Engineer: The target is a GCN5-related N-acetyltransferase from Chthoniobacter flavus.

Target sequence: MLTMRSAAEHEVPTLHRLGLSSFQNRDRFDWGWTEEYLQYLLSTSSGFLHVAEVAGEPQIVGLHCGVWNYPECREDQCRFYWLYIDSRFRRRGIGTQLIQYSLARAAERGKRSAIVGIWGSDEPARQVVEHLGFQQVETLNLMRLTLD

Starting minibinder: DYELLIELLDDEDVEILKIELHKKEFGRVILVILFKDSNGNFIEVGVDLNKISKKEIKKIFKKIRKKYGKKEKDIKFYNFSSEEIKKYLKLYK

Modelled complex:
């Protein structure tokens, strides 16, 4: 049995640890996957950090986070950032349920769409979001400028 | 909000975490910078570059360069062609 809810502040160190293996290997992903930023998402009215929990056991098996408002988005549009599912619980639809939970919370806030960035080399992630009903609207370029 | 962006760029105790340029419908370009202040607060500021002068745009990029100094940082360009990216990178110089 799974319960979906917002994370509690005391859970942040555990959640950060759970996502390290999935997110530390992304090029230049170091700006946001920190305990400080996760705590920020919980403390601001514009952020969210949702978790999936096994009923009857204090064990978090998934997380999903993002922001309800982002400067480049329209007011009726939110932005999703990170999704993590415990490897023992994959292929059971938990990722879909977490994103749907977040979409329901977005709808409650008057959001009419959500956006997410998918790395071009990440075909599995692209297929997941497409099955959830996301449509590709743009191809994005990541450019690096070395500042001297 | 241009004034807030300049204020944060000028603040020696404020750190830039992320810089994004988003090309949107009708040629709009939105600059988004995520800042972290000395108290650990995160501040996201967006500025529509089509609503400010070319002189003000150059001022922003000059201040970004000054604030980073010799540190390496990424600038993310969303929905730009290679030629468009080259134009914005020239503003940095």
């Amino acid at each position: 049995m799974l319960t979906m809810r917002s994370a509690a502040e005391h859970e942040v160190p555990t959640l950060h640890r759970l996502g390290l293996s999935s997110f530390q290997n992304r090029d230049r992903f170091d700006w946001g996957w920190t305990e400080e930023y996760l705590q920020y998402l919980l403390s601001t009215s514009s952020g969210f950090l949702h978790v999936a929990e096994v009923a009857g056991e204090p064990q978090i098996v998934g997380l999903h986070c993002g922001v309800w408002n982002y400067p480049e988005c329209r007011e009726d549009q939110c932005r999703f950032y990170w999704l993590y599912i415990d490897s023992r619980f994959r292929r059971r639809g938990i990722g879909t349920q977490l994103i749907q939970y977040s979409l329901a919370r977005a709808a409650e806030r008057g959001k009419r769409s959500a956006i997410v960035g998918i790395w071009g080399s990440d075909e599995p992630a692209r297929q997941v979001v497409e099955h959830l009903g996301f449509q590709q609207v743009e191809t994005l370029n990541l450019m690096r400028l070395t500042l001297d | 909000d241009y004034e807030l962006l300049i204020e944060l760029l000028d603040d020696e105790d404020v750190e830039i975490l992320k810089i994004e340029l988003h090309k949107k419908e009708f040629g709009r370009v939105i600059l988004v910078i995520l800042f972290k202040d000395s108290n650990g607060n995160f501040i996201e500021v967006g500025v529509d570059l089509n609503k400010i002068s070319k002189k003000e745009i150059k001022k922003i990029f000059k201040k970004i360069r000054k604030k980073y100094g010799k540190k390496e940082k990424d600038i993310k360009f969303y929905n730009f062609s290679s030629e468009e990216i080259k134009k914005y990178l020239k503003l940095y110089k």

Analyst: Every structure and binding effect discussed here is a computational prediction, not a measurement.

Engineer: The first round makes two swaps in the binder, p.Glu44Pro in strand 3 and p.Phe77Leu in strand 4. What happens?

Analyst: Predicted affinity is higher, and both are carried forward. Pro44 rests against target Tyr70 and Pro71, as the glutamate did. Leu77 still touches target Met143, but its backbone hydrogen bond moves from target Asn141 to Met143. Binder Ile75 gives up its own bond to Met143, and binder Lys73 gains one to target Leu147. This suggests that strand 4 shifts along the target's strand, though neither swap can be credited alone.

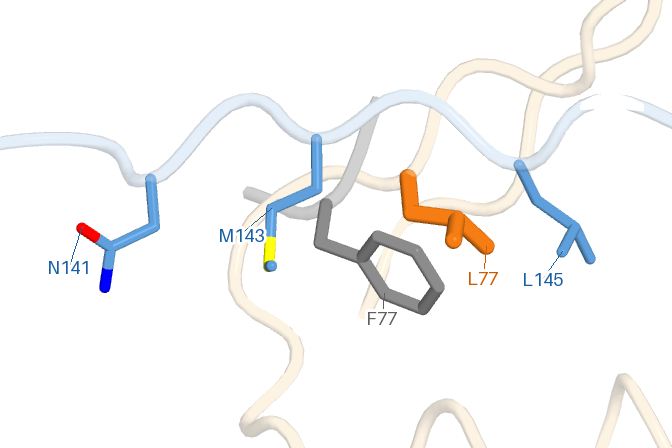
The p.Phe77Leu swap near target Asn141, Met143 and Leu145, with the old side chain gray, the new one orange and target residues blue. Only one of the repeated predictions is pictured each time, with dashes for its possible hydrogen bonds; the text follows the consensus of the predictions, so the two can differ.

Engineer: What about p.Lys73His, in the loop before strand 4?

Analyst: It is predicted to be tolerated, with no real change, so Lys73 stays. The lysine's backbone was hydrogen-bonded to that of target Leu147, whereas histidine only grazes target Leu145, Thr146 and Leu147. That bond appears dispensable.

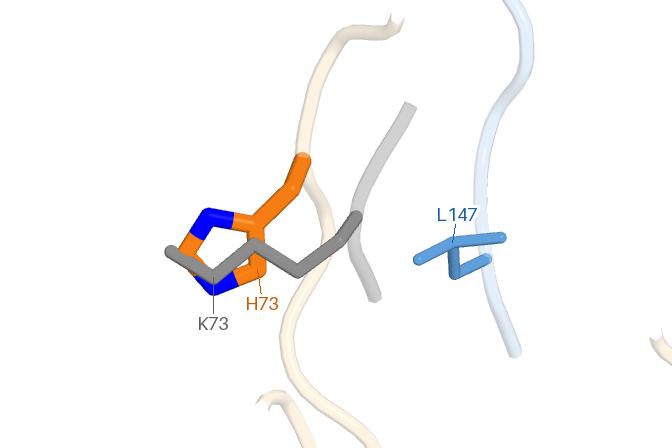
The p.Lys73His swap beside target Leu147.

Engineer: And p.Leu89Phe, in helix 3?

Analyst: The variant is expected to be a weaker binder and is dropped. Leu89 lies against target Leu145, a match of two aliphatic side chains. A rigid ring may be too bulky there, but the variant cannot be placed reliably on the target, so that is only an inference.

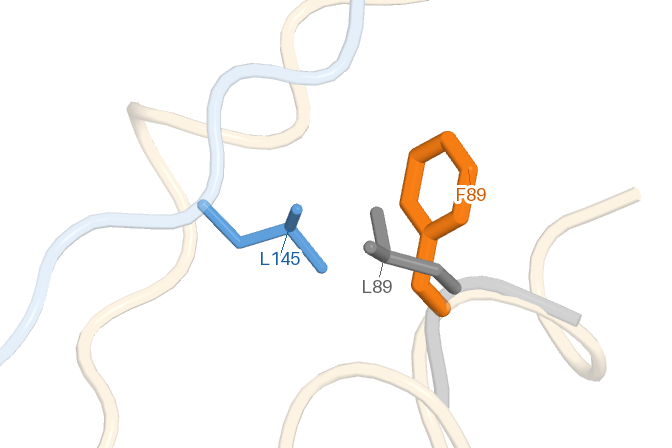
The p.Leu89Phe swap near target Leu145, with the variant laid onto the earlier design's pose.

Engineer: How does p.Ile85Gln fare, in the same helix?

Analyst: It is predicted to be severely damaging, so Ile85 remains. Isoleucine makes a hydrophobic contact with target Met143. The glutamine variant has no trustworthy binding geometry, but a polar amide would plausibly be a poor partner for that greasy side chain.

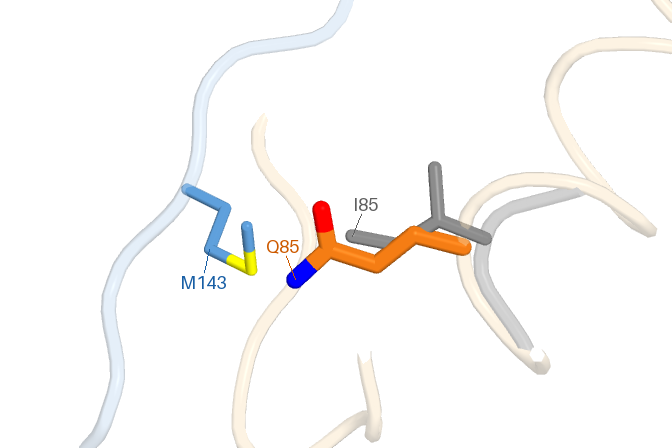
The p.Ile85Gln swap near target Met143, with the variant superimposed on the earlier design's pose.

Engineer: The next round pairs p.Lys18Glu and p.His22Phe, both in strand 1.

Analyst: Together they are predicted to be advantageous, giving a new best design so far. Glu18 keeps the lysine's contact with target Trp31 but loses its hydrogen bond to target Tyr70. Phe22 touches target Glu72, as histidine did, and also reaches Tyr70. The added aromatic contact may help, although the two swaps are not separated.

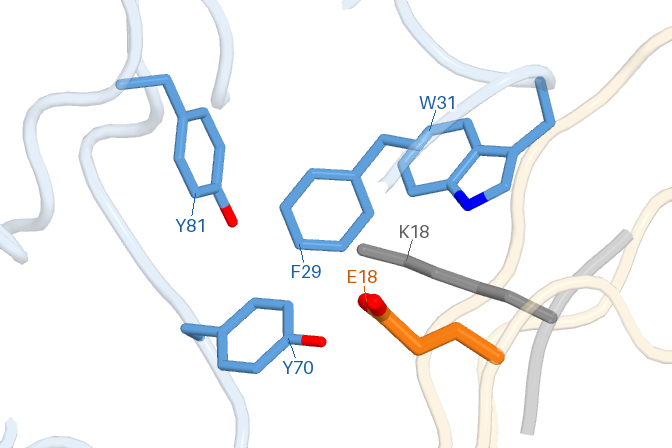
The p.Lys18Glu swap with target Phe29, Trp31, Tyr70 and Tyr81.

Engineer: What comes of p.Gly46Leu in strand 3 with p.Leu77Thr in strand 4?

Analyst: Predicted affinity is far lower, and both are discarded. Gly46 only brushed target Pro71, while Leu77 sat against target Met143. Leucine might crowd the space glycine leaves, or the small, polar threonine might cover Met143 poorly. With the complex so uncertain, either or both could be responsible.

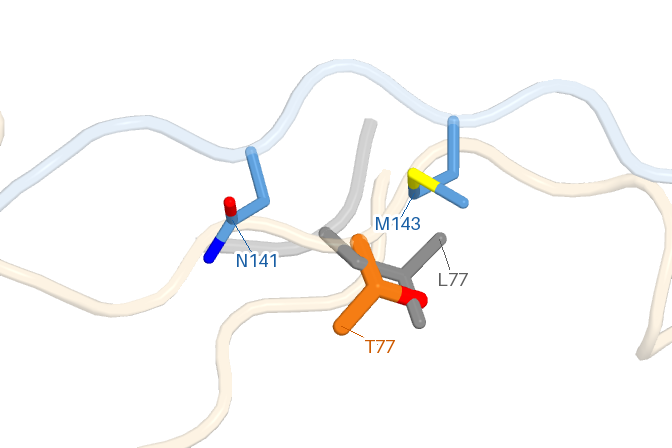
The p.Leu77Thr swap near target Asn141 and Met143, with the variant laid onto the earlier design's pose.

Engineer: Then p.Glu18Gln in strand 1 with p.Ile75Val in strand 4?

Analyst: The pair is predicted to be neutral, leaving the best design so far unchanged. Gln18 leans on target Trp31 just as glutamate did, so a negative charge seems unnecessary. Ile75 touched target Leu145 and Leu147. The smaller valine keeps the Leu147 contact and forms a backbone hydrogen bond with Leu145, apparently an even trade.

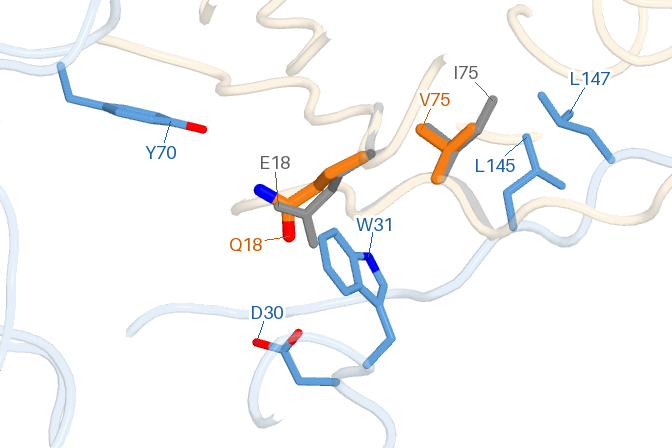
The p.Ile75Val and p.Glu18Gln swaps with target Trp31, Leu145 and Leu147, the old binder laid onto the new pose.

Engineer: How about p.Asp74Pro, just before strand 4, with p.Tyr78Ser within it?

Analyst: This is expected to be a much weaker binder, and neither swap is kept. Asp74 formed a salt bridge with target Arg144, and Tyr78 covered target Leu140. No dependable pose emerges for the variant. Proline may restrict the backbone entering the strand, and serine gives up a broad ring, but their effects cannot be told apart.

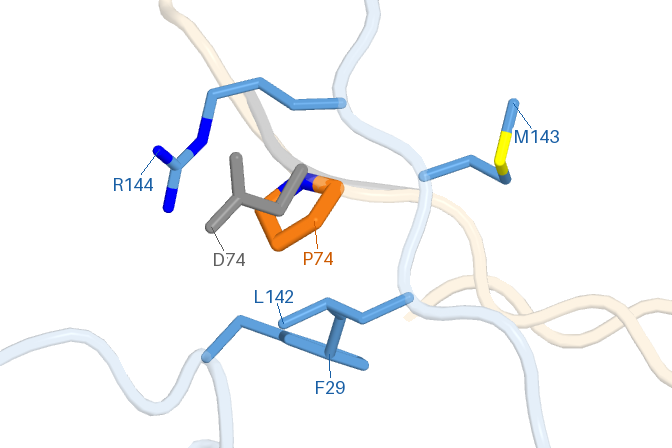
The p.Asp74Pro swap with target Phe29, Leu142, Met143 and Arg144.

Engineer: What does p.Leu34Asn do, in strand 2?

Analyst: It raises predicted affinity and joins the best design so far. Leucine touched target Trp31. Asparagine preserves that contact and adds a hydrogen bond to target Tyr70, while binder Lys24 gains contact with target Glu72. A small amide probably suits this spot because the neighboring aromatic residues offer polar groups as well as flat surfaces.

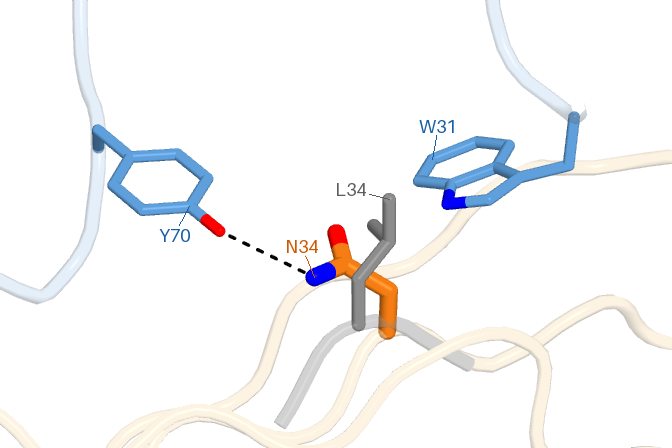
The p.Leu34Asn swap beside target Trp31 and Tyr70.

Engineer: Further along that strand, what about p.Lys36Asn?

Analyst: That swap is predicted to be very damaging and is rejected. Lys36 forms a salt bridge with target Glu36, while the short, neutral asparagine finds no lasting partner. Binder Phe42 also loses contact with that glutamate, binder Leu77 loses its backbone bond to target Met143, and binder Tyr78 comes away from target Leu142. The disturbance seems to spread across the interface.

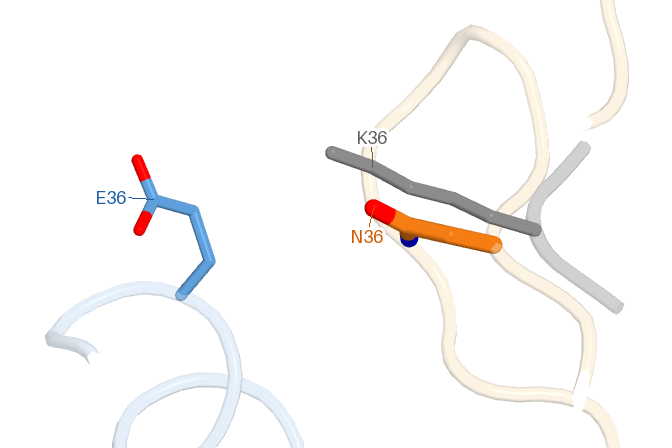
The p.Lys36Asn swap near target Glu36.

Engineer: And p.Lys36Thr at the same position?

Analyst: Predicted affinity is lower, though less drastically, so the lysine stays. Threonine likewise makes no consistent contact with the target, and a new salt bridge between binder Lys76 and target Asp30 does not compensate. Both replacements suggest that target Glu36 needs a long, positively charged partner.

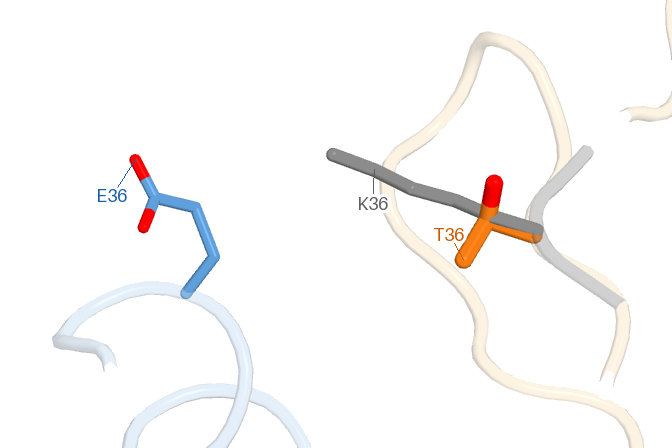
The p.Lys36Thr swap near target Glu36.

Engineer: What follows from p.Phe42Lys, in strand 3?

Analyst: A far weaker binder is expected, and Phe42 is retained. It nestles among target Trp31, Glu36, Tyr37 and Tyr40, and its backbone hydrogen-bonds to Tyr40. The lysine variant's placement is unresolved, but a flexible, charged chain probably cannot replace a ring in such aromatic surroundings, even with a glutamate nearby.

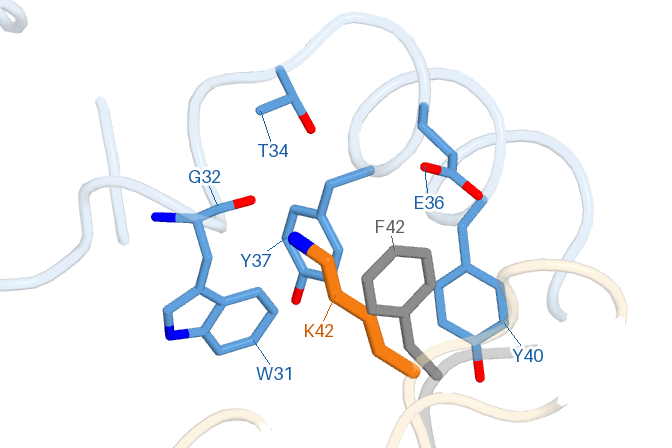
The p.Phe42Lys swap among target Trp31, Glu36, Tyr37 and Tyr40, with the variant laid onto the earlier design's pose.

Engineer: Back in the loop before strand 4, how does p.Asp74Gly do?

Analyst: It is predicted to be advantageous and becomes part of the best design so far. Aspartate had a salt bridge with target Arg144 and a hydrogen bond to target Thr146, whereas glycine only skims the stretch from Arg144 to Leu147. Binder Lys73 also loses its backbone bond to target Leu147. Elsewhere, binder Asn41 meets target Tyr40, and binder Glu18 meets target Asp30 despite their like charges. These contacts do not readily explain the gain. Glycine may let the loop settle more comfortably, which would also fit the earlier result with proline.

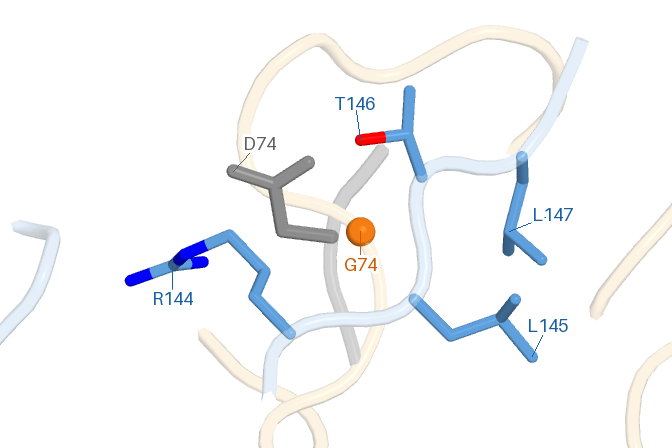
The p.Asp74Gly swap beside target Arg144, Leu145, Thr146 and Leu147.

Engineer: What about p.Lys76Arg with p.Leu77Phe, both in strand 4?

Analyst: Predicted affinity falls, so neither is adopted. Lys76 lay against target Leu142 and Arg144. Arginine keeps the Leu142 contact and hydrogen-bonds to the backbone of target Arg28, but remains near the positive Arg144. Phe77 preserves leucine's backbone bond to target Met143 and its contact with target Leu145. Binder Glu18 and Asn41 lose their recent contacts with target Asp30 and Tyr40. The bulkier pair may shift the binder, though neither swap is isolated.

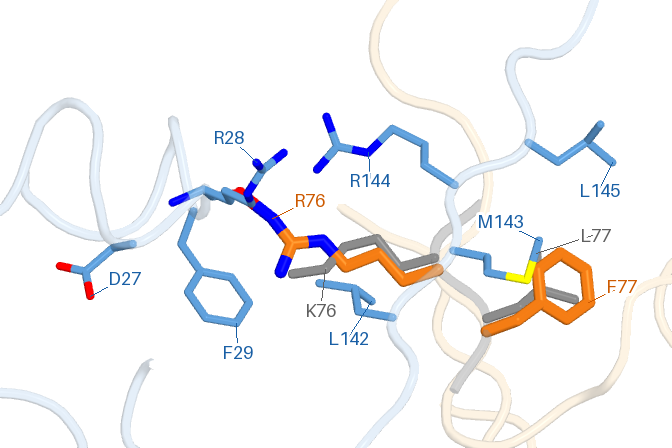
The p.Lys76Arg and p.Leu77Phe swaps with target Arg28, Leu142, Met143, Arg144 and Leu145.

Engineer: And p.Lys73Tyr in the loop, with p.Lys76Asn in strand 4?

Analyst: The combination is predicted to be damaging and is set aside. By now Lys73 reaches target Asp30, hydrogen-bonding to its backbone, and also bonds to target Arg144. Tyrosine trades these for contact and a backbone bond with target Leu147. Asn76 keeps touching target Leu142 and replaces the charge repulsion with a hydrogen bond to Arg144, which looks helpful in itself. However, binder Glu18 leaves target Asp30 and binder Lys70 leaves target Asp148. Those losses may outweigh the gains, but the cause is uncertain.

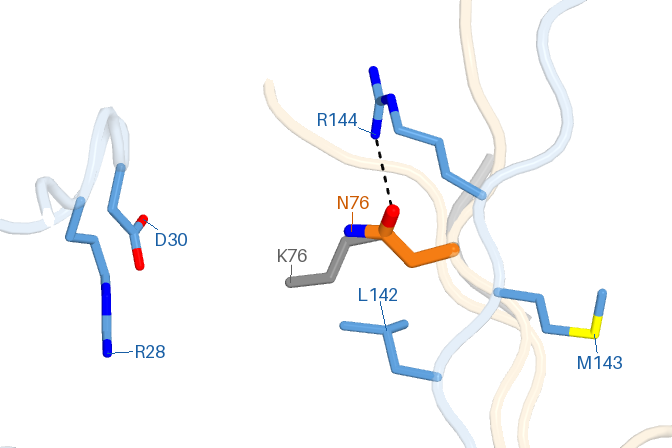
The p.Lys76Asn swap with target Arg28, Asp30, Leu142, Met143 and Arg144.

Engineer: Which design is best overall?

Analyst: The one carrying p.Lys18Glu, p.His22Phe, p.Leu34Asn, p.Glu44Pro, p.Asp74Gly and p.Phe77Leu. It is expected to be a much stronger binder than the start, and its interface is modelled with confidence.

Final sequence: DYELLIELLDDEDVEILEIELFKKEFGRVILVINFKDSNGNFIPVGVDLNKISKKEIKKIFKKIRKKYGKKEKGIKLYNFSSEEIKKYLKLYK

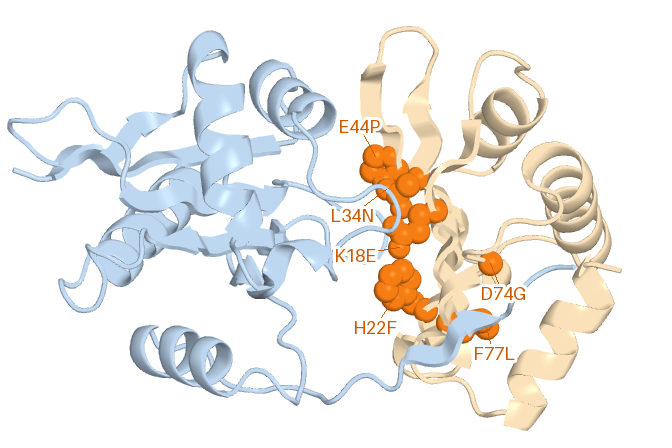
The final complex, with the target pale blue, the binder pale orange and side chains that differ from the start as orange spheres.

Engineer: So what does this target want from a binder?

Analyst: The predictions favor two main contact regions. In one, binder Ile75, Leu77 and Asn79 pair backbone to backbone with target Leu145, Met143 and Asn141. Hydrophobic side chains cover that stretch: aliphatic ones at binder positions 75, 77, 85 and 89, and tyrosines at 78 and 92. Glycine is favored at binder position 74, leading into the strand.

In the other, the predictions favor an aromatic ring at binder position 42 among target Trp31, Tyr37 and Tyr40, a lysine at 36 for target Glu36, and a small amide at 34 for target Trp31 and Tyr70. Binder Glu18, Phe22 and Pro44 belong to this face too, but are supported only as parts of paired swaps.

They argue against a short neutral residue at binder position 36, lysine at 42, glutamine at 85 and phenylalanine at 89. More tentatively, since the swaps came in pairs, they disfavor bulk at 46, proline at 74, small polar residues at 77 or 78, and replacing Lys76.